# Design review: a nanobody against an Enterobacterales cytoplasmic protein

The target is a cytoplasmic protein from Enterobacterales, and the sequence used here may be a single domain of it.

Target sequence: MLAEIIKRCLNNDAGCKSIYHSEKIDTQAEVSIVVNLWEINGEITLLLTREDDLIPASDSVCPECWIKWEVLNAEDVGITPRYASFTSECQQNYWLKRHLPLS

The binder is a nanobody (VHH), with this starting sequence: QVQLVETGGGLVQPGGSLRLSCTASGFTFSDYFMNWVRQAPGKGLEWLSGISEGDGSTYYVDSVKGRFTISRDNAKNTLYLQMNSLQPDDTAVYFCARINNGPGAPRENPIYWGQGTQVTVSS

Computed backbone of the complex, before any changes:
Amino acid sequence: MLAEIIKRCLNNDAGCKSIYHSEKIDTQAEVSIVVNLWEINGEITLLLTREDDLIPASDSVCPECWIKWEVLNAEDVGITPRYASFTSECQQNYWLKRHLPLS
Amino acid sequence: QVQLVETGGGLVQPGGSLRLSCTASGFTFSDYFMNWVRQAPGKGLEWLSGISEGDGSTYYVDSVKGRFTISRDNAKNTLYLQMNSLQPDDTAVYFCARINNGPGAPRENPIYWGQGTQVTVSS
């Protein structure tokens, strides 16, 4: 359920309305910070916070970053889980794959 | 320690107005995106409005646009919500919330909440 909502917002699917987006560079901390807030079907509010190092520590295929998803509003629908966190996009993509139904 | 304290709730008739206040302490208020969220009885939380740090850009869900106005006074560490044309469906506990849009956001708690203030719209 949470994985489906995340995928829909990342794909900018119908019914996912972007409410707020912020992208900031903090040169003192040497990071970029992204915040996104979506409303899904007028019922669910989903927050993304993401932090990337401005200069990745390695040249790995999937550099470390910090990603957190949190459900701020879910009527009686019962979204599960209410949050998920990842330390790379590869970890996020793997988790999404495992929690989305195959057709 | 981060603290958010909401005041200004109460009982109003339909069509009435209220102004909510949220006093912040324990952090540099002017650095953060600040928000109002509500929870109606037996319902989930509903994000309503936000106001950015810096330029003070404001954001609203469609259901409150034109009726509610978010504002902030950084000198007083205070967030406001002016609520006009209140209807029974606006009955809820209203929470002030800090969404962390600075360094460490995903590794720390991304949201801090106040205790809430009750708004009841009844005829």

Numbering runs sequentially along each chain and follows no antibody scheme. The site lies mostly on the target's β-strands, where I19, I33, V35, L37 and L47 offer nonpolar surface, along with L72 in a loop. It also includes the target's aromatic Y20 and W66 and charged residues such as K17, K24, E51 and K68.

In the starting design, nanobody F33 in CDR1 lies against target Y20, and E53 in CDR2 pairs with target K24. CDR3 reaches target I33, L47, E51, W66 and L72, while framework W47 covers target I19, L37 and T45.

All structures and outcomes here are computer predictions, and none has been measured. Each variant is made from, and compared with, the best design so far, called the baseline.

## CDR3 at target E51 and CDR1 at target Y20

R107K, in CDR3, leaves computed binding about level. The arginine forms a salt bridge with target E51 and rests against target W66, and the lysine keeps only the W66 contact. Elsewhere, nanobody N101 comes to lie against target K24, while nanobody E53 loses its salt bridge to that lysine and Y59 its contact with target Y20. The ion pair with E51 appears dispensable. The starting design remains the baseline.

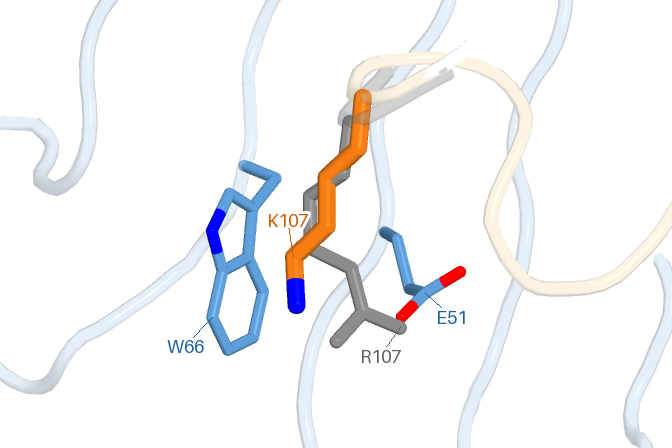
R107K is shown with the old side chain in gray, the new one in orange, and target E51 and W66 in blue. Here and below, any dashes link polar atoms that lie close in one sampled model; the description keeps to bonds found in a majority of the models.

With F33Y/R107K, computed binding drops sharply. The variant has no reliable predicted pose, so its new contacts cannot be read. Because R107K alone is tolerated, suspicion falls on F33Y, either by itself or in combination. Tyrosine adds only a hydroxyl to the ring that meets target Y20, and that group may be hard to accommodate there.

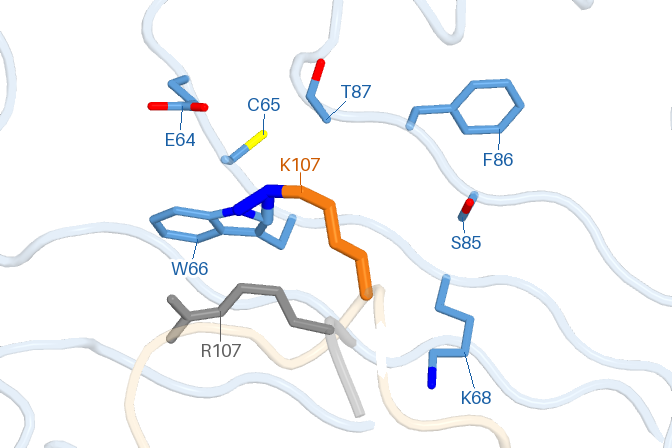
The R107K change of F33Y/R107K is shown with target residues including E64, W66, K68 and F86.

R107N makes no appreciable difference to computed binding. Asparagine gives up the salt bridge to target E51 but still touches target W66. Since a shorter, neutral residue serves about as well, positive charge does not seem to be required here. The change is not carried forward.

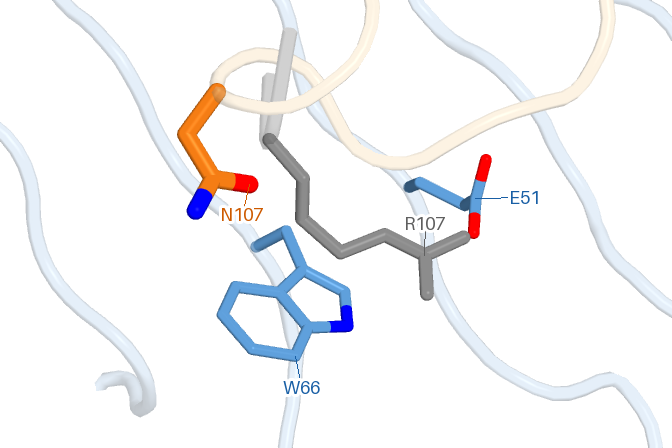
R107N is shown beside target E51 and W66.

Computed binding also holds steady with G104S, in CDR3. This residue hydrogen-bonds to target E51 through its backbone, which serine does just as glycine did. In the nanobody framework, L45 gains a backbone hydrogen bond with target A74, and E46 loses contact with target N73. There seems to be room for a small side chain but no net benefit, and the baseline keeps glycine.

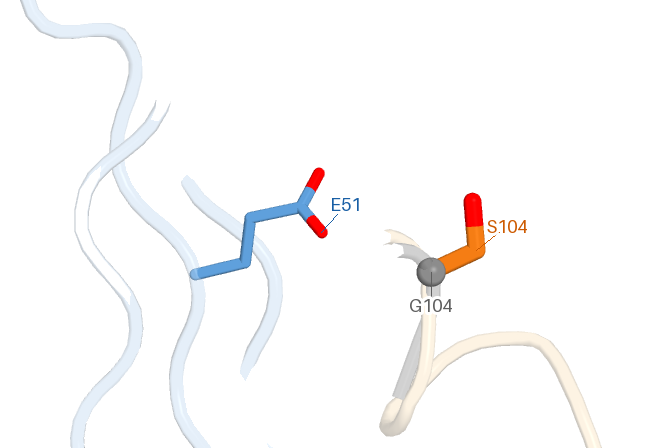
G104S is shown next to target E51.

F33R sends computed binding far down. A flexible, charged side chain replaces the CDR1 ring that lies against target Y20, and the nanobody can no longer be placed with confidence. One plausible cost is bringing a charge into a partly nonpolar area where it has no clear partner.

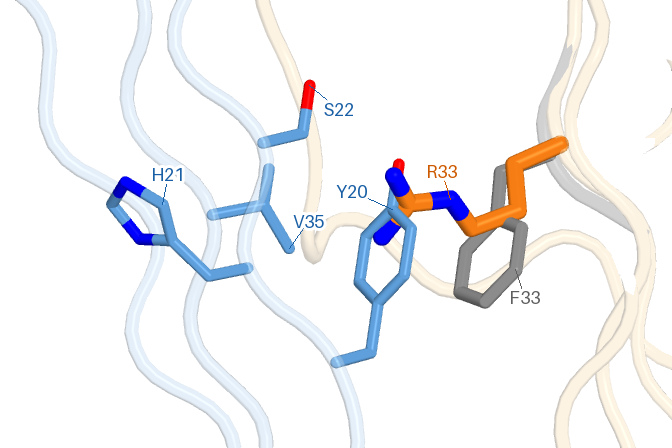
F33R, laid onto the earlier design's pose, is shown with target Y20, H21, S22 and V35.

## The strand face around target L47, Y20 and W66

With I111P, near the end of CDR3, computed binding falls steeply. The isoleucine sits against target L47 and L72, a natural match of aliphatic side chains, whereas the proline variant yields no dependable pose. Proline has less reach, lacks a backbone NH and restricts the chain, so it could disturb both this contact and the shape of the loop.

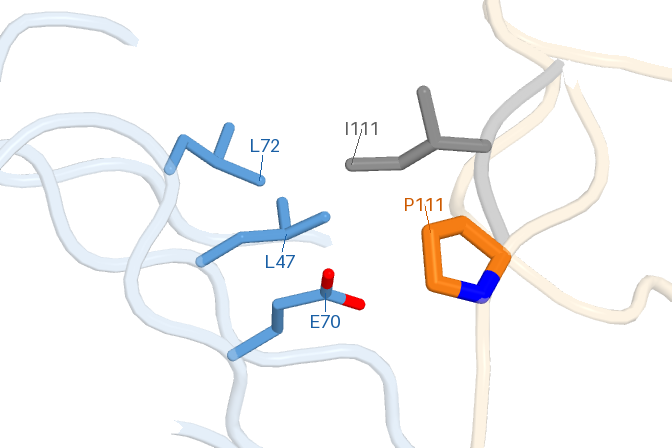
I111P is shown with target L47, E70 and L72.

F33S lowers computed binding by a wide margin. Serine is probably too small to replace the phenylalanine's contact with target Y20, although no trustworthy pose is available to confirm this. On this baseline, position 33 looks sensitive to both larger and much smaller side chains.

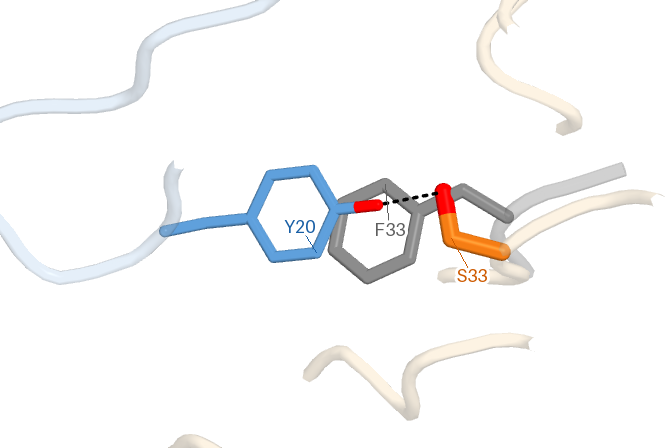
F33S is shown beside target Y20.

R107V brings computed binding down. Arginine's contacts with target E51 and W66 give way to an uncertain placement. Losing the salt bridge is unlikely to be the whole reason, since lysine and asparagine lose it without penalty. Valine branches close to the backbone and may suit the loop's conformation, or its approach to W66, less well.

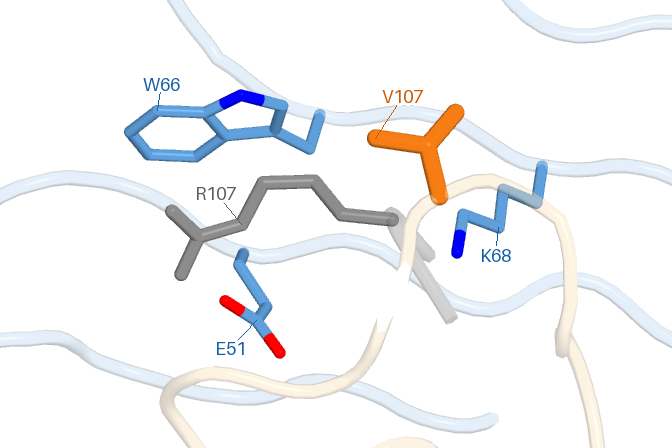
R107V is shown with target E51, W66 and K68.

Computed binding goes down with I99P, at the start of CDR3. The isoleucine shares target L47 with nanobody I111, and with proline no convincing complex emerges. As at position 111, lost nonpolar contact and a constrained backbone are both reasonable explanations, and this variant cannot separate them.

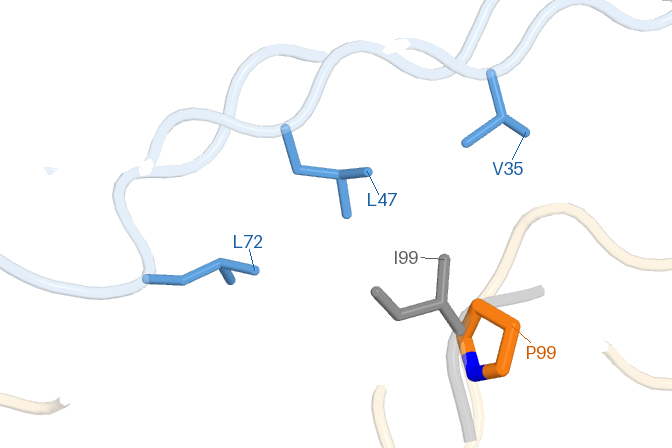
I99P, laid onto the earlier design's pose, is shown with target V35, L47 and L72.

## The middle of CDR3

N101R cuts computed binding sharply. The asparagine only grazes target Y20, S22, K24, I33 and V35, and the arginine variant has no settled pose. Light contact need not mean spare room: a long, positive side chain could crowd these neighbors or be repelled by target K24.

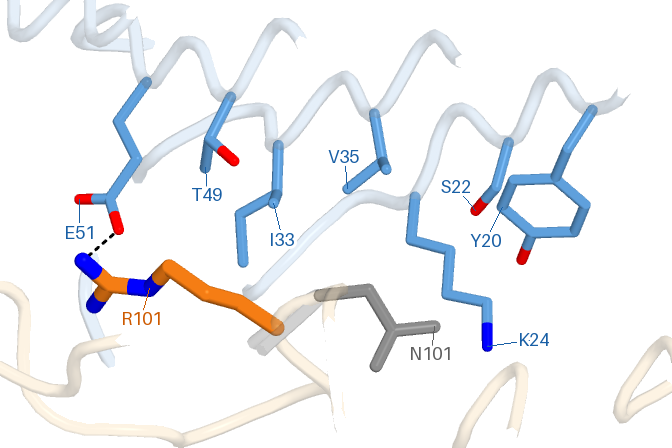
N101R is shown among target residues including Y20, S22, K24, I33 and V35.

E108G raises computed binding, and this variant becomes the baseline. Glutamate and glycine alike make only marginal contact with target K68, so no salt bridge is sacrificed. Elsewhere, nanobody E46, Y59 and P110 lose their contacts with target N73, Y20 and K68, respectively. The contacts do not explain the gain. Removing a sizeable acidic side chain with no firm partner may let CDR3 settle more easily.

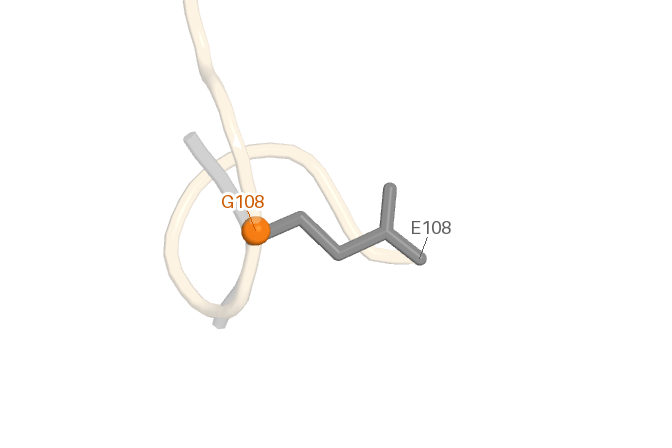
E108G is shown with no target residue close enough to be drawn.

On the new baseline, N100I/R107S takes computed binding far down. Nanobody N100 lightly brushes target V35 and T49, and R107 engages target E51 and W66. With both replaced, the pose is too uncertain to interpret. Neither change is tested alone, so the loss could come from the branched, nonpolar residue at 100, the short one at 107, or the pair.

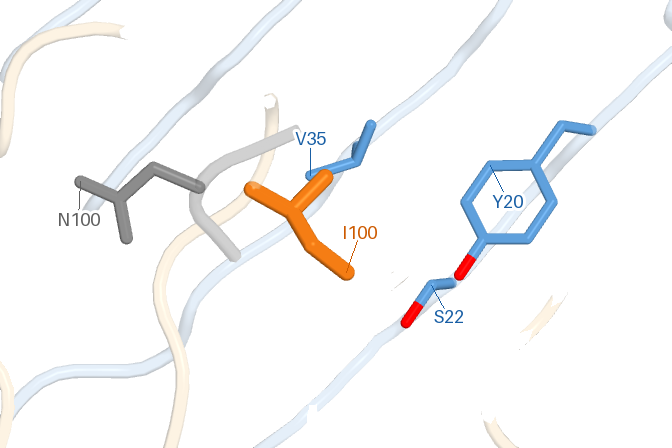
The N100I change of N100I/R107S is shown with target Y20, S22 and V35.

G108S leaves computed binding essentially where it is. Glycine hardly reaches target K68, whereas serine makes a backbone hydrogen bond to it. The backbones of framework G44 and L45 also gain hydrogen bonds to target D76 and N73, respectively. These additions bring no clear advantage, and glycine stays. The tie suggests that what helps at 108 is a small, uncharged residue, more than glycine's particular flexibility.

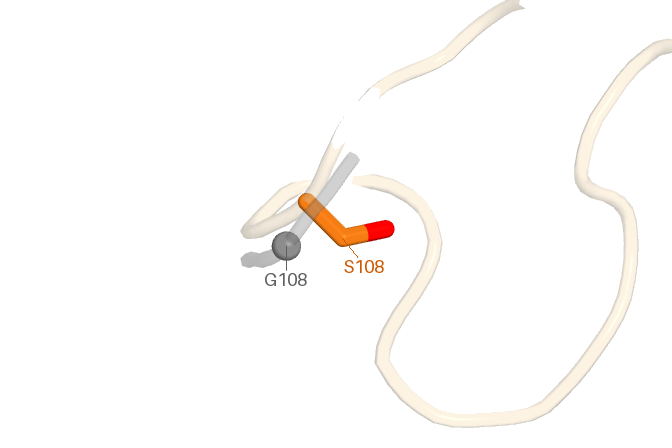
G108S is shown alone, as no target residue lies near enough to be drawn.

## CDR2 at target K24 and CDR3 along target T49 to E51

With E53L, in CDR2, computed binding declines steeply. In the baseline, the glutamate hydrogen-bonds to target Y20 and forms a salt bridge with target K24. Leucine can do neither, and its variant cannot be positioned reliably. This part of the site appears to favor a polar partner, though the result does not say which interaction matters more.

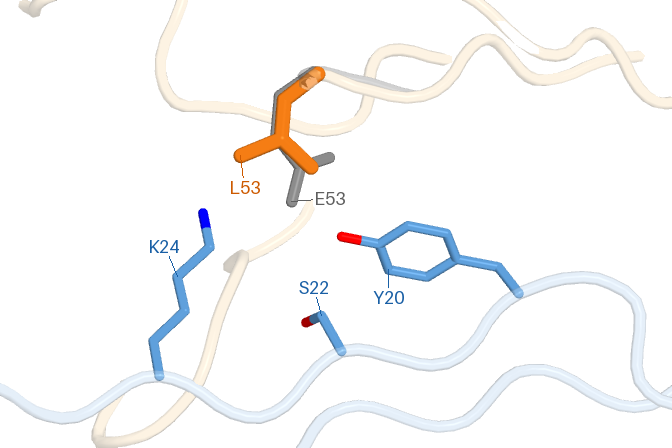
E53L, laid onto the earlier design's pose, is shown with target Y20, S22 and K24.

With A105V/P106A, in CDR3, computed binding goes up, and both changes join E108G in the baseline. Where alanine 105 touches target T49, valine also reaches target E51 and makes a backbone hydrogen bond to it. Alanine 106 keeps proline's contacts with target T49, R50, E51 and W66 and adds its own backbone hydrogen bond to E51.

Replacing proline frees a backbone NH, a good donor for a carboxylate, and valine supplies more nonpolar surface. Either could contribute, and neither is isolated. Elsewhere, nanobody W47 gains contact with target L72, and nanobody P110 with target L47. Target K24 loses its hydrogen bond to the backbone of nanobody D31 and its salt bridge to E53, so that ion pair does not seem essential.

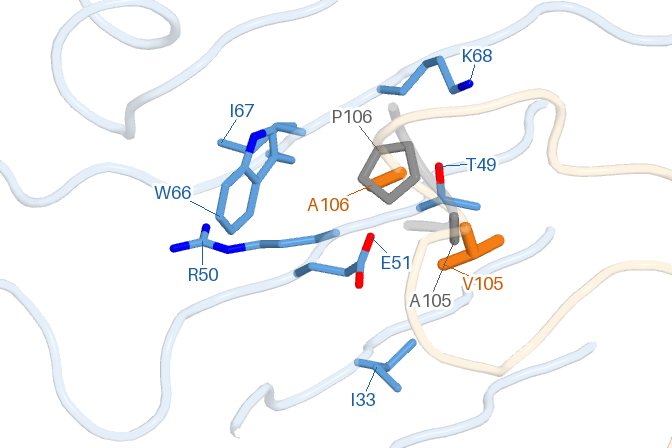
A105V/P106A is shown with target residues including T49, R50, E51 and W66.

## The CDRs around target I19, Y20 and V35

F33N has little effect on computed binding and is not kept. In this baseline, phenylalanine contacts target Y20 and L37. Asparagine retains Y20 alone, while nanobody I111 picks up contact with target L47. An aromatic ring is therefore not strictly required, despite the earlier losses at this position. Asparagine may fit where the other replacements do not, or the revised CDR3 may make position 33 more forgiving. The different baselines leave this open.

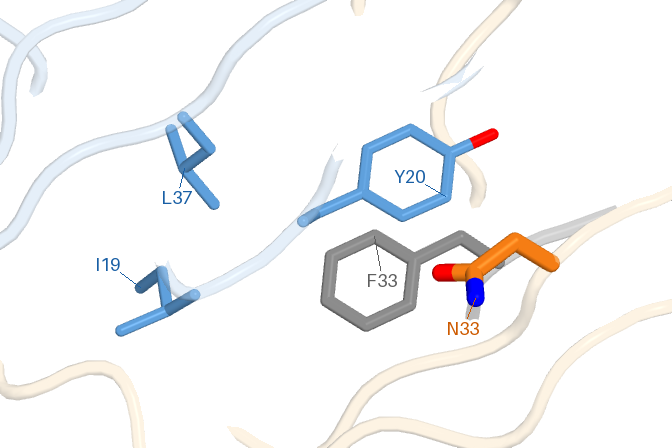
F33N is shown with target I19, Y20 and L37.

Computed binding is about the same with Y59H, in CDR2. Tyrosine lies against target I19 and E39 and hydrogen-bonds to E39. Histidine keeps the I19 contact, loses E39 and hydrogen-bonds to the I19 backbone instead. One polar ring seems to compensate for the other, and the baseline retains tyrosine.

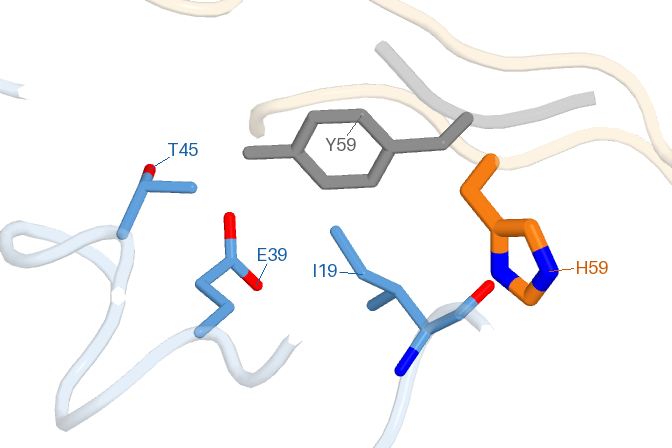
Y59H is shown with target I19, E39 and T45.

N100D, in CDR3, moves computed binding up and is carried forward. Both residues only skim target V35, so the contacts offer no explanation. Aspartate keeps roughly the shape of asparagine while adding a negative charge, which might influence the loop's conformation or its longer-range electrostatics.

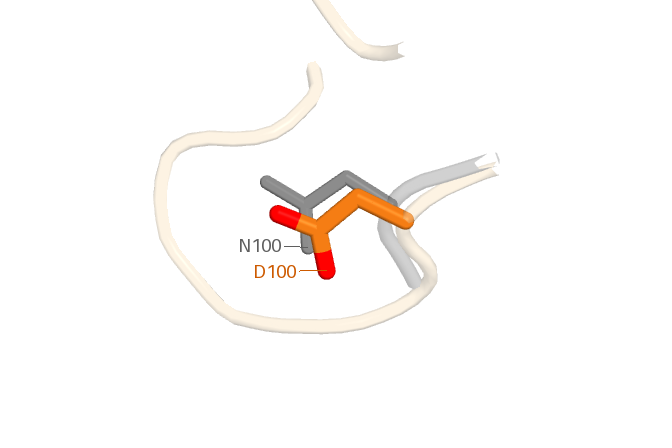
N100D is shown without target residues, none being close enough to draw.

S52V, in CDR2, leaves computed binding largely unchanged. Serine has no consistent contact with the target, whereas valine reaches target Y20. That ring already has nanobody partners, including F33, so further coverage may add little. The baseline keeps serine.

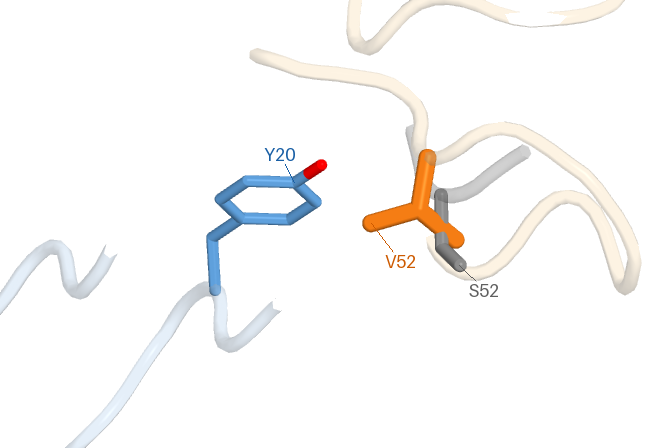
S52V is shown beside target Y20.

## The interface as a whole

The best design overall is N100D/A105V/P106A/E108G. Its computed binding is far above that of the starting design, and its interface is predicted with moderate confidence.

Final sequence: QVQLVETGGGLVQPGGSLRLSCTASGFTFSDYFMNWVRQAPGKGLEWLSGISEGDGSTYYVDSVKGRFTISRDNAKNTLYLQMNSLQPDDTAVYFCARIDNGPGVARGNPIYWGQGTQVTVSS

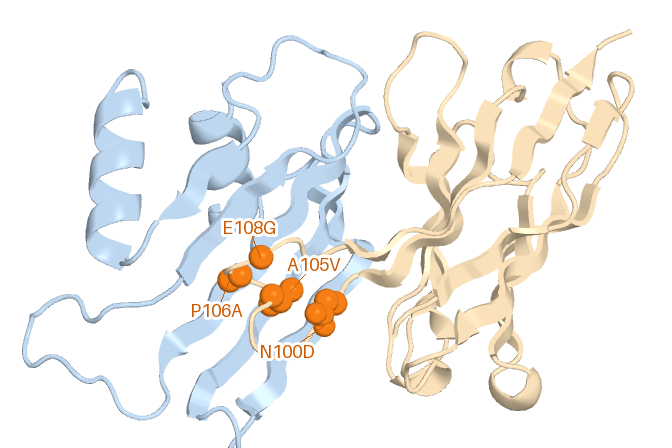
The whole final complex is shown with the target in pale blue, the nanobody in pale orange, and the side chains that differ from the start as orange spheres.

The predictions favor a CDR3 that presents its backbone to target E51, as nanobody G104, V105 and A106 do, with V105 and A106 supported as a pair. Position 108 does best with a small, uncharged residue, either glycine or serine. At 107, arginine, lysine and asparagine all maintain contact with target W66, while valine is disfavored. Aspartate is preferred to asparagine at 100, for reasons that remain unclear.

Across the strands, the favored design keeps aliphatic I99 and I111 at the ends of CDR3, near target L47 and L72. Target Y20 is met by nanobody F33 and by hydrogen bonds from nanobody E53 and N101. Phenylalanine is the best-supported choice at 33, with asparagine tolerated in the one later baseline where it is tried. Nanobody positions 52, 59 and 104 allow some latitude, accepting valine, histidine and serine, respectively.

The predictions argue against proline at nanobody 99 or 111, arginine at 101, leucine at 53, and arginine, serine or probably tyrosine at 33. Overall, they favor backbone hydrogen bonds to target E51, nonpolar cover for target L47 and L72, and well-fitted partners for target Y20 over simply adding contacts or preserving every salt bridge.